# Minibinder variants against a bacterial phospholipase D

The target was phospholipase D from Bacteria candidate phyla, possibly a single domain of it.

Target sequence: MTRRAAAWLGITAATVPVLLALTTAWGSHAAHPAPGNFSCPVAVRFSPHGGAESAVVDTLRQGRVRVRAAVYGLTSPVIEVTLKELAQAGVQVALKTDRNQSAGKDQSALLGRLRAAGVAVEVSQSRWLLHDKFAVVDSRWVITGSYNWTTSAERRNRENILIFDCPSLATLFEAEWESITPRRP

Starting minibinder: DDDDDDFEWFIVTFTLVPDGNGYTVRDASVSPRPDSDDDDDSDDDDEKRKKIAKAVIEAFATLRPH

In silico complex, binder last:
């Protein structure tokens, strides 16, 4: 079953979603946003060999304050270096990632190097997958899609990656990121 | 800088409707950036917009574990 999107061409500023987000913050838990309309600048890249890795790297490098990422697989050396450089420059870099993937030798070692560089790394303790592949940069840019942060995703798999320049959408993804908890007491 | 205009930007509009533990995307629509001379560039732009709309729908369908 295909979900059909109406083809409406819109030439509008994205200010309305910010106002809507403000109205939902006062009445309930932050993890339950209301339905919302979004109007966002968006770019797309594909893999293999379509600039997906560079899209991730270039967007992360925009970070001046904070990067929050939730990713299933992380073995890319280029993305590792990028995250380390951000942390060394004083950007608050925080990563949540999957339990089983992080038990693998390559990802485990990479996470150790990220921690040593000042990245806050949290490995999920849930038996269910953390299958996300997203990041939020400076509460403004959103990276998401099917693209794991791995060399497989860049060189072999057919993946897509979306870059949004959209503070209202970033608020939504940050709420999702914060809802990912390792385990309740 | 050689990365300043690396992205070709479009505008996506869509509605996210809460659906259990996640969201359903409704009414996704992709248009060129406003103003300037981007009104009829080609069939290539139309195909790019369709790919973006599909990718947006798929991205939110895959935010949750399956």
């Amino acid at each position: 079953m295909t979900r059909r999107a109406a083809a409406w061409l819109g030439i509008t500023a994205a200010t309305v979603p910010v106002l809507l987000a403000l109205t939902t913050a006062w009445g309930s838990h932050a993890a339950h946003p209301a339905p919302g309309n979004f109007s966002c600048p968006v770019a797309v890249r594909f893999s293999p060999h379509g600039g997906a890795e560079s899209a991730v790297v270039d967007t992360l490098r925009q970070g001046r304050v904070r990067v929050r990422a939730a990713v299933y697989g992380l073995t890319s050396p280029v993305i590792e270096v990028t995250l380390k450089e951000l942390a060394q420059a004083g950007v608050q870099v925080a990563l949540k990632t999957d339990r089983n993937q992080s038990a693998g030798k390559d990802q485990s070692a990479l996470l150790g190097r990220l921690r040593a560089a000042g990245v806050a790394v949290e490995v999920s303790q849930s038996r269910w997958l953390l299958h996300d592949k997203f990041a939020v940069v400076d509460s403004r840019w959103v990276i998401t899609g099917s693209y794991n942060w791995t060399t497989s995703a860049e060189r072999r798999n057919r993946e897509n990656i979306l870059i949004f320049d959209c503070p209202s959408l970033a608020t939504l993804f940050e709420a999702e990121w914060e809802s990912i908890t390792p385990r309740r007491p | 800088d050689d990365d300043d205009d690396d992205f070709e930007w479009f505008i996506v509009t869509f509605t996210l409707v809460p659906d259990g533990n996640g969201y359903t995307v409704r009414d996704a629509s992709v248009s060129p950036r406003p103003d300037s001379d981007d009104d009829d560039d080609s069939d290539d732009d139309d195909e790019k917009r369709k790919k973006i709309a599909k990718a947006v729908i798929e991205a939110f369908a895959t935010l949750r574990p399956h």

No experimental data stand behind these structures or binding outcomes; all are predictions.

## F10L

The F10L variant was scored against the parent sequence (the best design so far, here the starting one), and its predicted binding was judged worse. Binder position 10, in the first strand, kept its backbone hydrogen bond with target V42. Nearby, binder F7 lost its packing against target R45, so the ring may have helped indirectly by positioning the preceding loop.

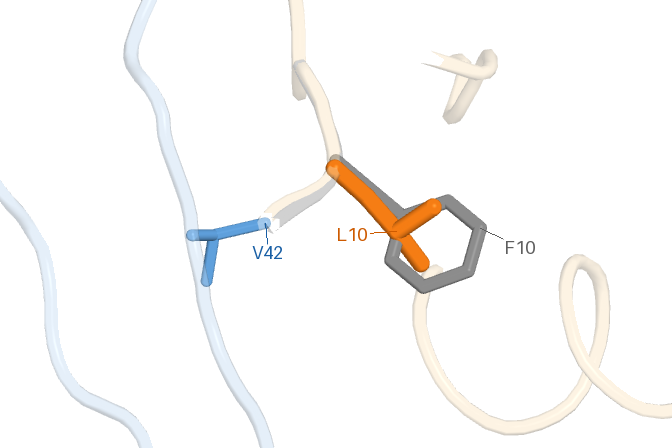
F10L beside target V42, with the old side chain in gray, the new one in orange and target residues in blue. The close-ups each come from a single predicted structure, whose polar contacts are dashed; the text goes by what most predictions agree on, which may be fewer bonds.

## I11Y/V12Q/F14M/L16K

Modeling suggested that, upon I11Y/V12Q/F14M/L16K, the binder lost much of its affinity. These first-strand positions had packed against target F38, C40, P41, V42, F164 and L169, and the variant could not be placed reliably. Putting glutamine and lysine against this nonpolar surface was plausibly costly, though no replacement could be singled out.

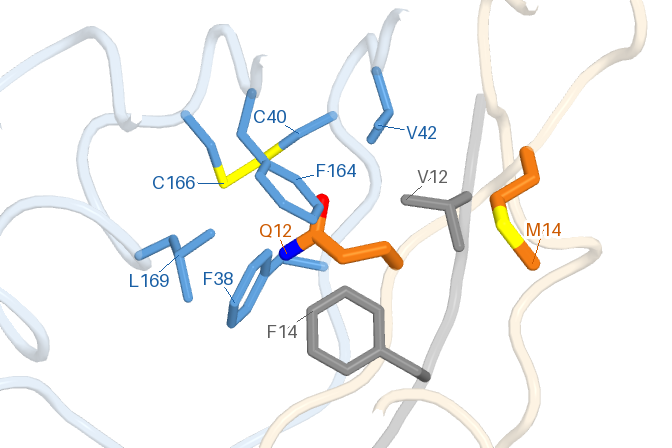
V12Q and F14M with target F38, C40, V42, F164 and L169.

## I11T/F14Y/Y23R/A28Y

Binding was evaluated for I11T/F14Y/Y23R/A28Y, which was predicted to hurt it severely. Binder I11 had rested on target C40 and P41, F14 on F38 and L169, and Y23 on L172, while A28 had no consistent contact. No convincing binding mode remained, perhaps because all three contacting side chains became more polar.

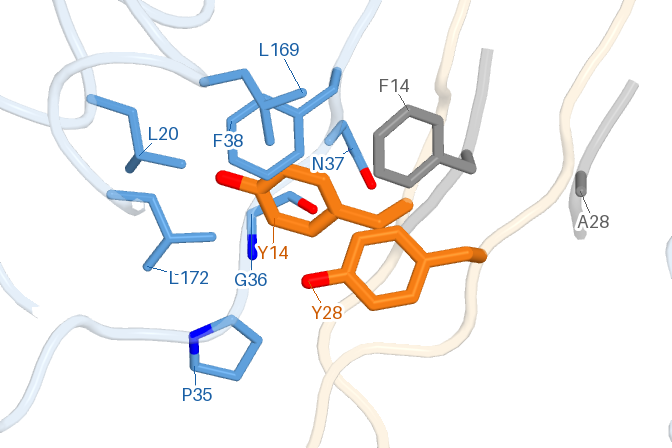
F14Y and A28Y, overlaid on the parent pose, with target P35, N37, F38, L169 and L172.

## D4V/E8L/V12A/F60A

For D4V/E8L/V12A/F60A, the computed binding call was an improvement on the parent sequence. In the binder's N-terminal loop, D4 had made no lasting contact, whereas V4 packed against target T59, Q62 and W141. L8, like E8, only grazed the target. Binder A12 kept the backbone hydrogen bond to target C40 and the packing on V42, but gave up packing on C40 and F164. In the helix, binder A60 lost the phenylalanine's contacts with target L169 and F173.

Elsewhere, binder F7 gained target D58, F14 gained C40, and Y23 loosened from L172. The new nonpolar contact at position 4 may have outweighed the losses, but no replacement was isolated. All four were carried forward.

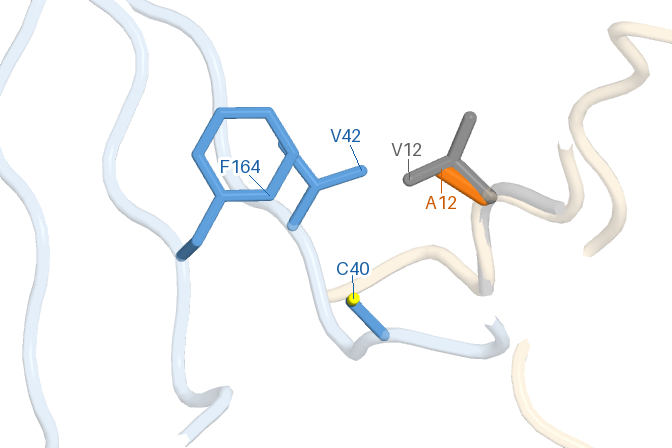
V12A with target C40, V42 and F164.

## F14Y

The F14Y variant was assessed next, and its predicted binding was far weaker than that of the parent sequence. Binder F14 had formed a backbone hydrogen bond with target F38 and nestled among F38, C40 and L169. With tyrosine, no dependable pose was found. The site probably offered the added hydroxyl too little room or no polar partner.

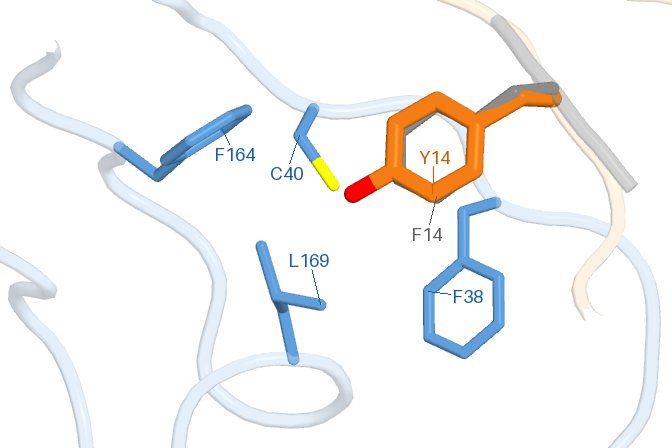
F14Y, overlaid on the parent pose, with target F38, C40, F164 and L169.

## A55L

A55L left the binder's modeled hold on the target tighter. Alanine at this position in the binder's helix had reached only target L162, while leucine also packed against F46 and N160. The longer side chain apparently filled space that a methyl group left open. A55L joined the parent sequence.

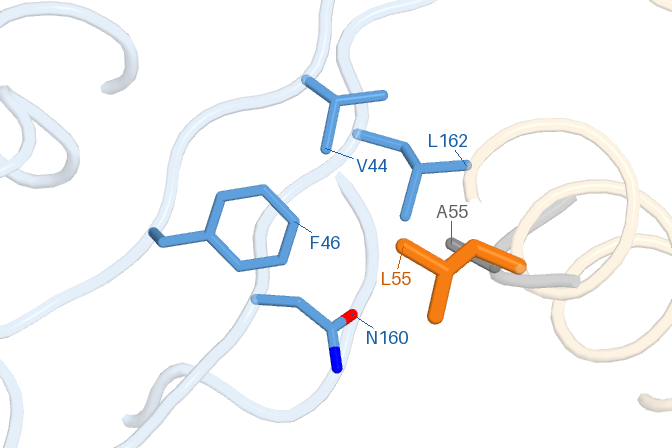
Binder A55L with target V44, F46, N160 and L162.

## F7I/I52E/L55F/A59L

Scored against the parent sequence, F7I/I52E/L55F/A59L was predicted to bind far worse. Binder F7 had lain across target A43, A55, D58 and I163. In the binder's helix, I52 had touched target V44, L55 had covered F46, N160 and L162, and A59 had just brushed the surface. The variant found no credible pose. A lost ring, a charge beside valine and extra helix bulk were all possible causes.

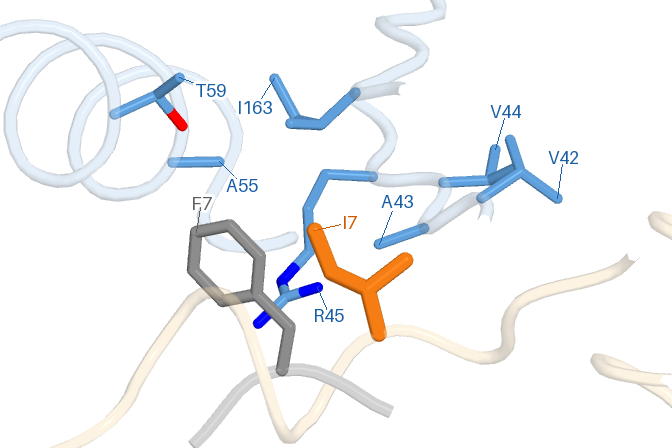
F7I, overlaid on the parent pose, with target A43, R45, A55 and I163.

## A12L

Modeling indicated a large loss of affinity upon A12L. Binder L12 kept alanine's contacts with target C40 and V42 and added F164, but the pose shifted. Although binder A59 gained target L162, L55 lost it, V56 lost F164 and L63 lost L172. Alanine and valine had both fitted here, so leucine was probably large enough to disturb the seating of the helix.

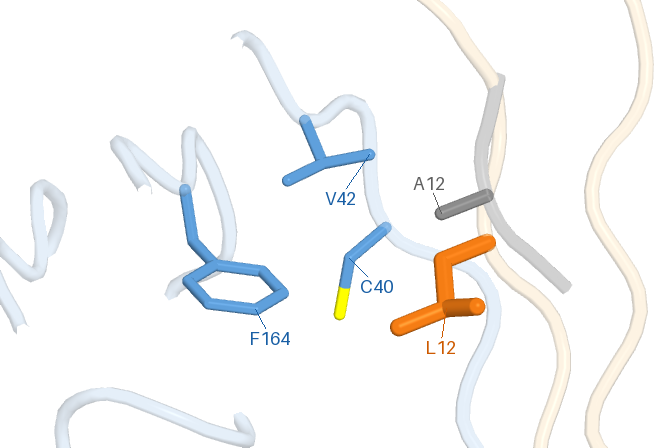
A12L with target C40, V42 and F164, the parent binder overlaid on the new pose.

## T15L

When binding was evaluated for T15L, the replacement was predicted to hurt it. Binder T15, in the first strand, had formed a hydrogen bond to target N37. Leucine instead packed against G36 and N37, and binder F14 lost target C40. Nonpolar contact seemed a poor substitute for a hydroxyl facing asparagine.

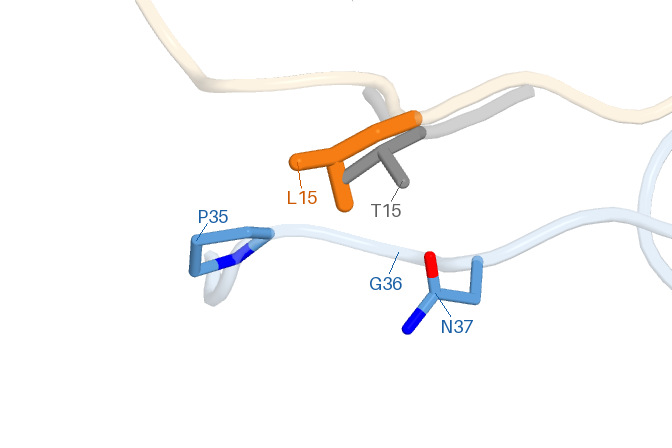
T15L with target P35, G36 and N37.

## L55I

For L55I, the predicted binding call was a sharp weakening relative to the parent sequence. Isoleucine reached the same target residues as leucine (F46, N160 and L162), yet the pose moved, with binder V4 gaining target W141 and F14 losing C40. These contacts hardly explained so large a drop. Isoleucine's branch near the backbone may have suited this helical site poorly.

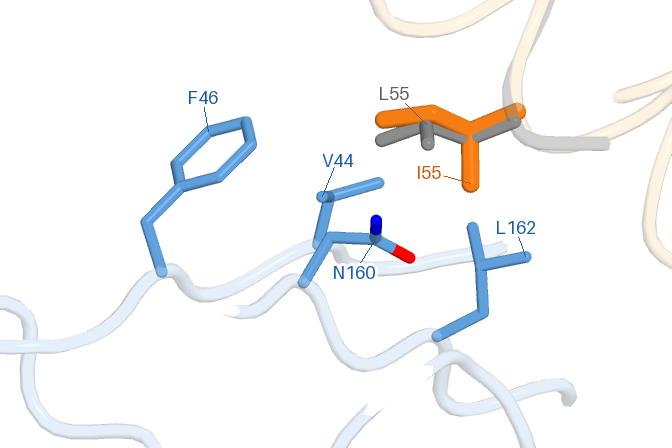
L55I with target V44, F46, N160 and L162, the parent binder overlaid on the new pose.

## Y23L

For the Y23L variant, computed binding was much weaker than that of the parent sequence. Binder Y23, in the second strand, had only skimmed target P35 and L172. Leucine packed against P35, while binder F14 lost target C40. The contacts did not account for the size of the loss; tyrosine may have supported the binder's own fold.

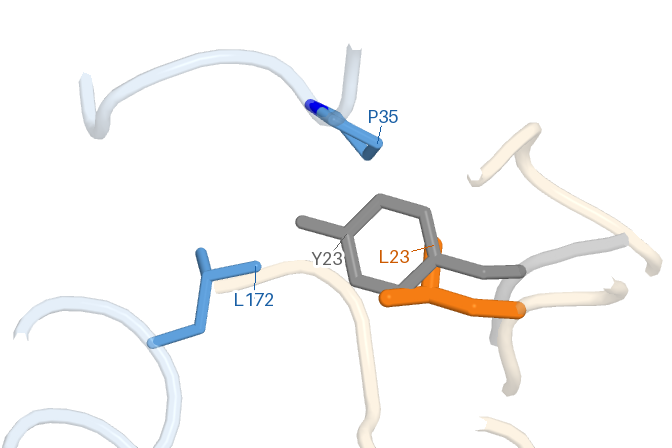
Y23L with target P35 and L172.

## F14Q

F14Q left the binder's predicted hold far looser. In place of the ring's packing against target F38, C40 and L169, there was no trustworthy pose at all. Glutamine and tyrosine differ in size, but each introduced a polar group, suggesting that this site favored a wholly nonpolar side chain.

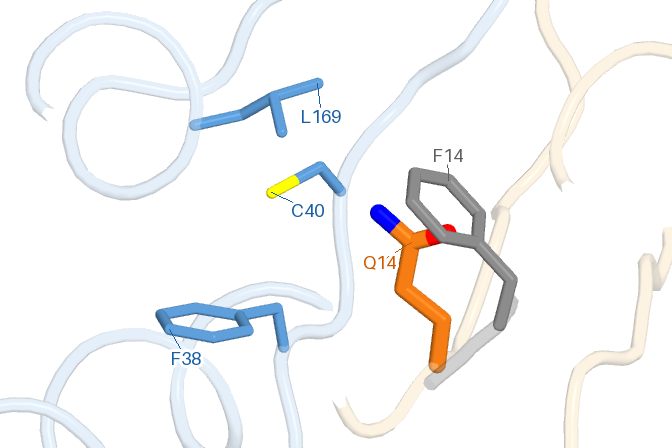
F14Q with target F38, C40 and L169.

## W9P

W9P was scored against the parent sequence, and its modeled binding was judged worse. Binder W9, just before the first strand, had spread over target P41, V42, A43, I163 and D165. Proline retained only A43. Binder L8 picked up target P41, V42 and A43, but V4 lost T59 and Q62, and F7 lost A43. The small, rigid residue seemingly removed a broad contact surface and rearranged the loop.

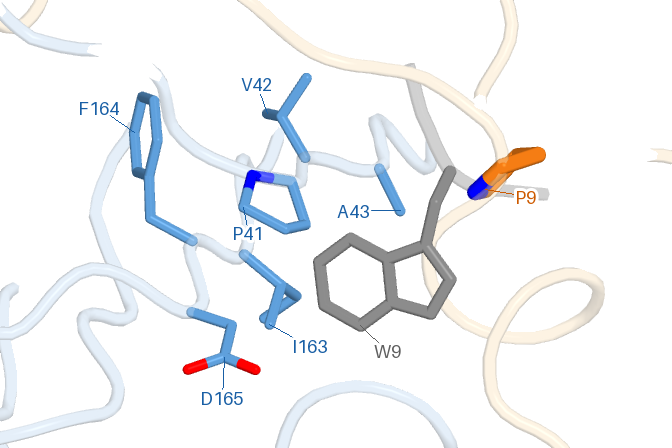
W9P with target P41, V42, A43, I163 and D165.

## H66Y

Modeling suggested that the binder lost affinity upon H66Y. Its C-terminal histidine had packed against target A175 and formed a hydrogen bond to E176. Tyrosine did neither, lying only loosely near target A31, H32 and P33. The smaller imidazole was probably better shaped to reach the glutamate.

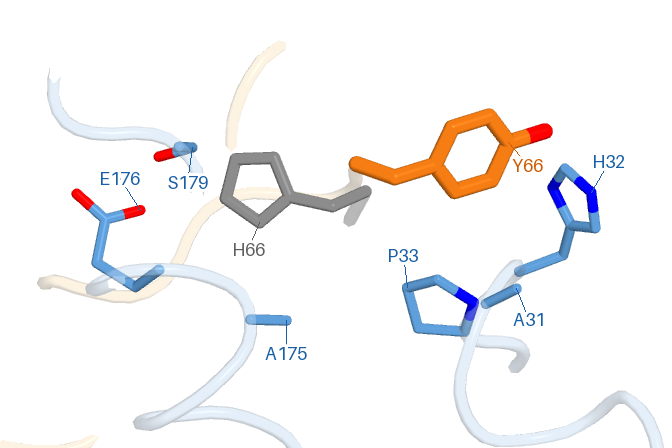
H66Y with target A31, H32, P33, A175 and E176.

## A60M

Binding was evaluated for A60M, which was predicted to help it. Binder A60, in the helix, had made no stable contact, whereas methionine packed against target F164 and L169. Binder T62 also gained target F134 and F173, and R64 gained a backbone hydrogen bond to E176. The flexible nonpolar chain likely filled a gap and helped seat the end of the helix. A60M was carried forward.

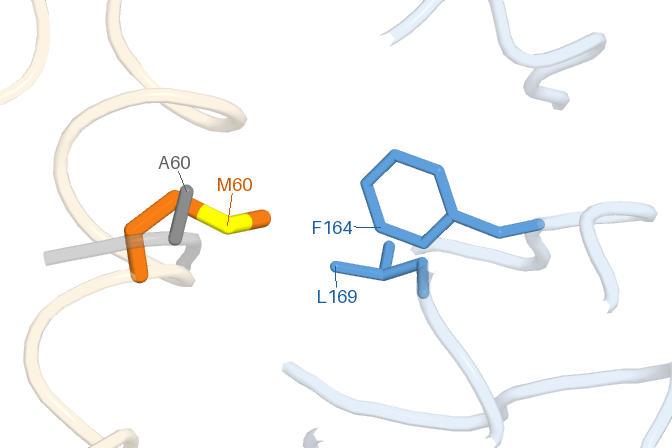
A60M with target F164 and L169.

## F7P/A12L/F14I/Y23K

For F7P/A12L/F14I/Y23K, the computed binding call was far weaker than for the parent sequence. Binder F7 had covered target A43, R45, A55, D58 and I163, A12 and F14 had lain along the target strand from F38 to V42, and Y23 had been peripheral. No well-defined complex emerged. A12L had been damaging alone, but the loss of three aromatic rings could also have contributed.

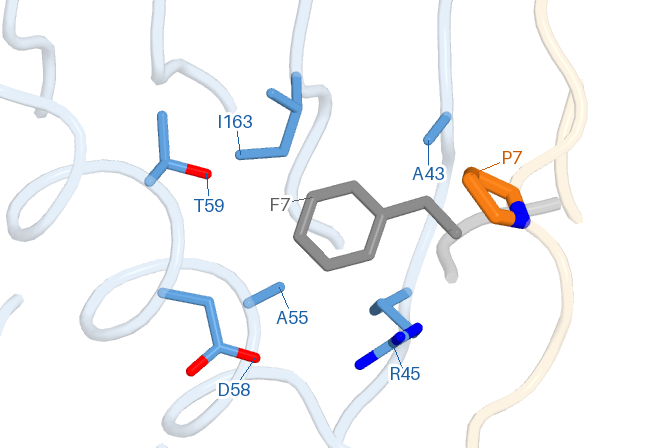
F7P, overlaid on the parent pose, with target A43, R45, A55, D58 and I163.

## Final design and target preferences

The best design carried D4V/E8L/V12A/A55L/F60M relative to the start. It was predicted to bind far better than the starting design, and its interface was modeled with confidence.

Final sequence: DDDVDDFLWFIATFTLVPDGNGYTVRDASVSPRPDSDDDDDSDDDDEKRKKIAKLVIEAMATLRPH

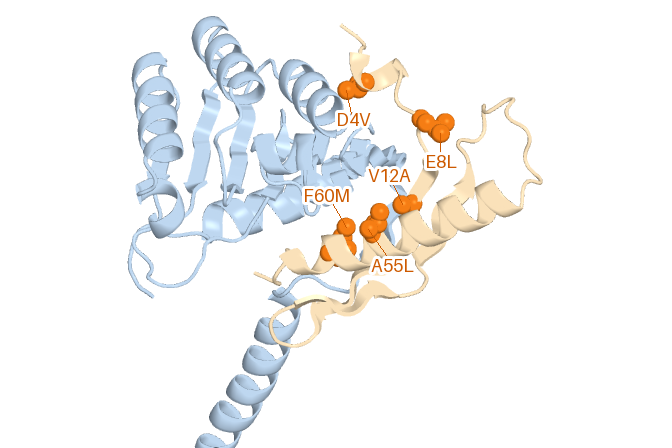
The final complex, with the target in pale blue, the binder in pale orange and side chains that differ from the start as orange spheres.

The predictions favored a binder strand paired with the target through backbone hydrogen bonds from positions 10, 12, 14 and 16 to target V42, C40, F38 and G36. Along that strand, they favored a small residue at 12, phenylalanine at 14 against target F38, C40 and L169, and threonine at 15 facing N37. In the preceding loop, binder F7 and W9 supplied broad aromatic surfaces around target A43 and I163. Binder V4 added packing, though it was never tested alone.

On the binder's helix, the models preferred leucine at 55 against target F46, N160 and L162, and methionine at 60 against F164 and L169. Beyond the helix, binder R64 and H66 offered polar partners to target E176, with R64 forming a salt bridge. Binder F10 and Y23 were favored over leucine despite little direct packing.

The predictions argued against polar groups at binder position 14, leucine at 12 or 15, isoleucine at 55, proline at 9 and tyrosine at 66. Added nonpolar bulk was favored where it appeared to fill a gap without displacing the strand or the helix.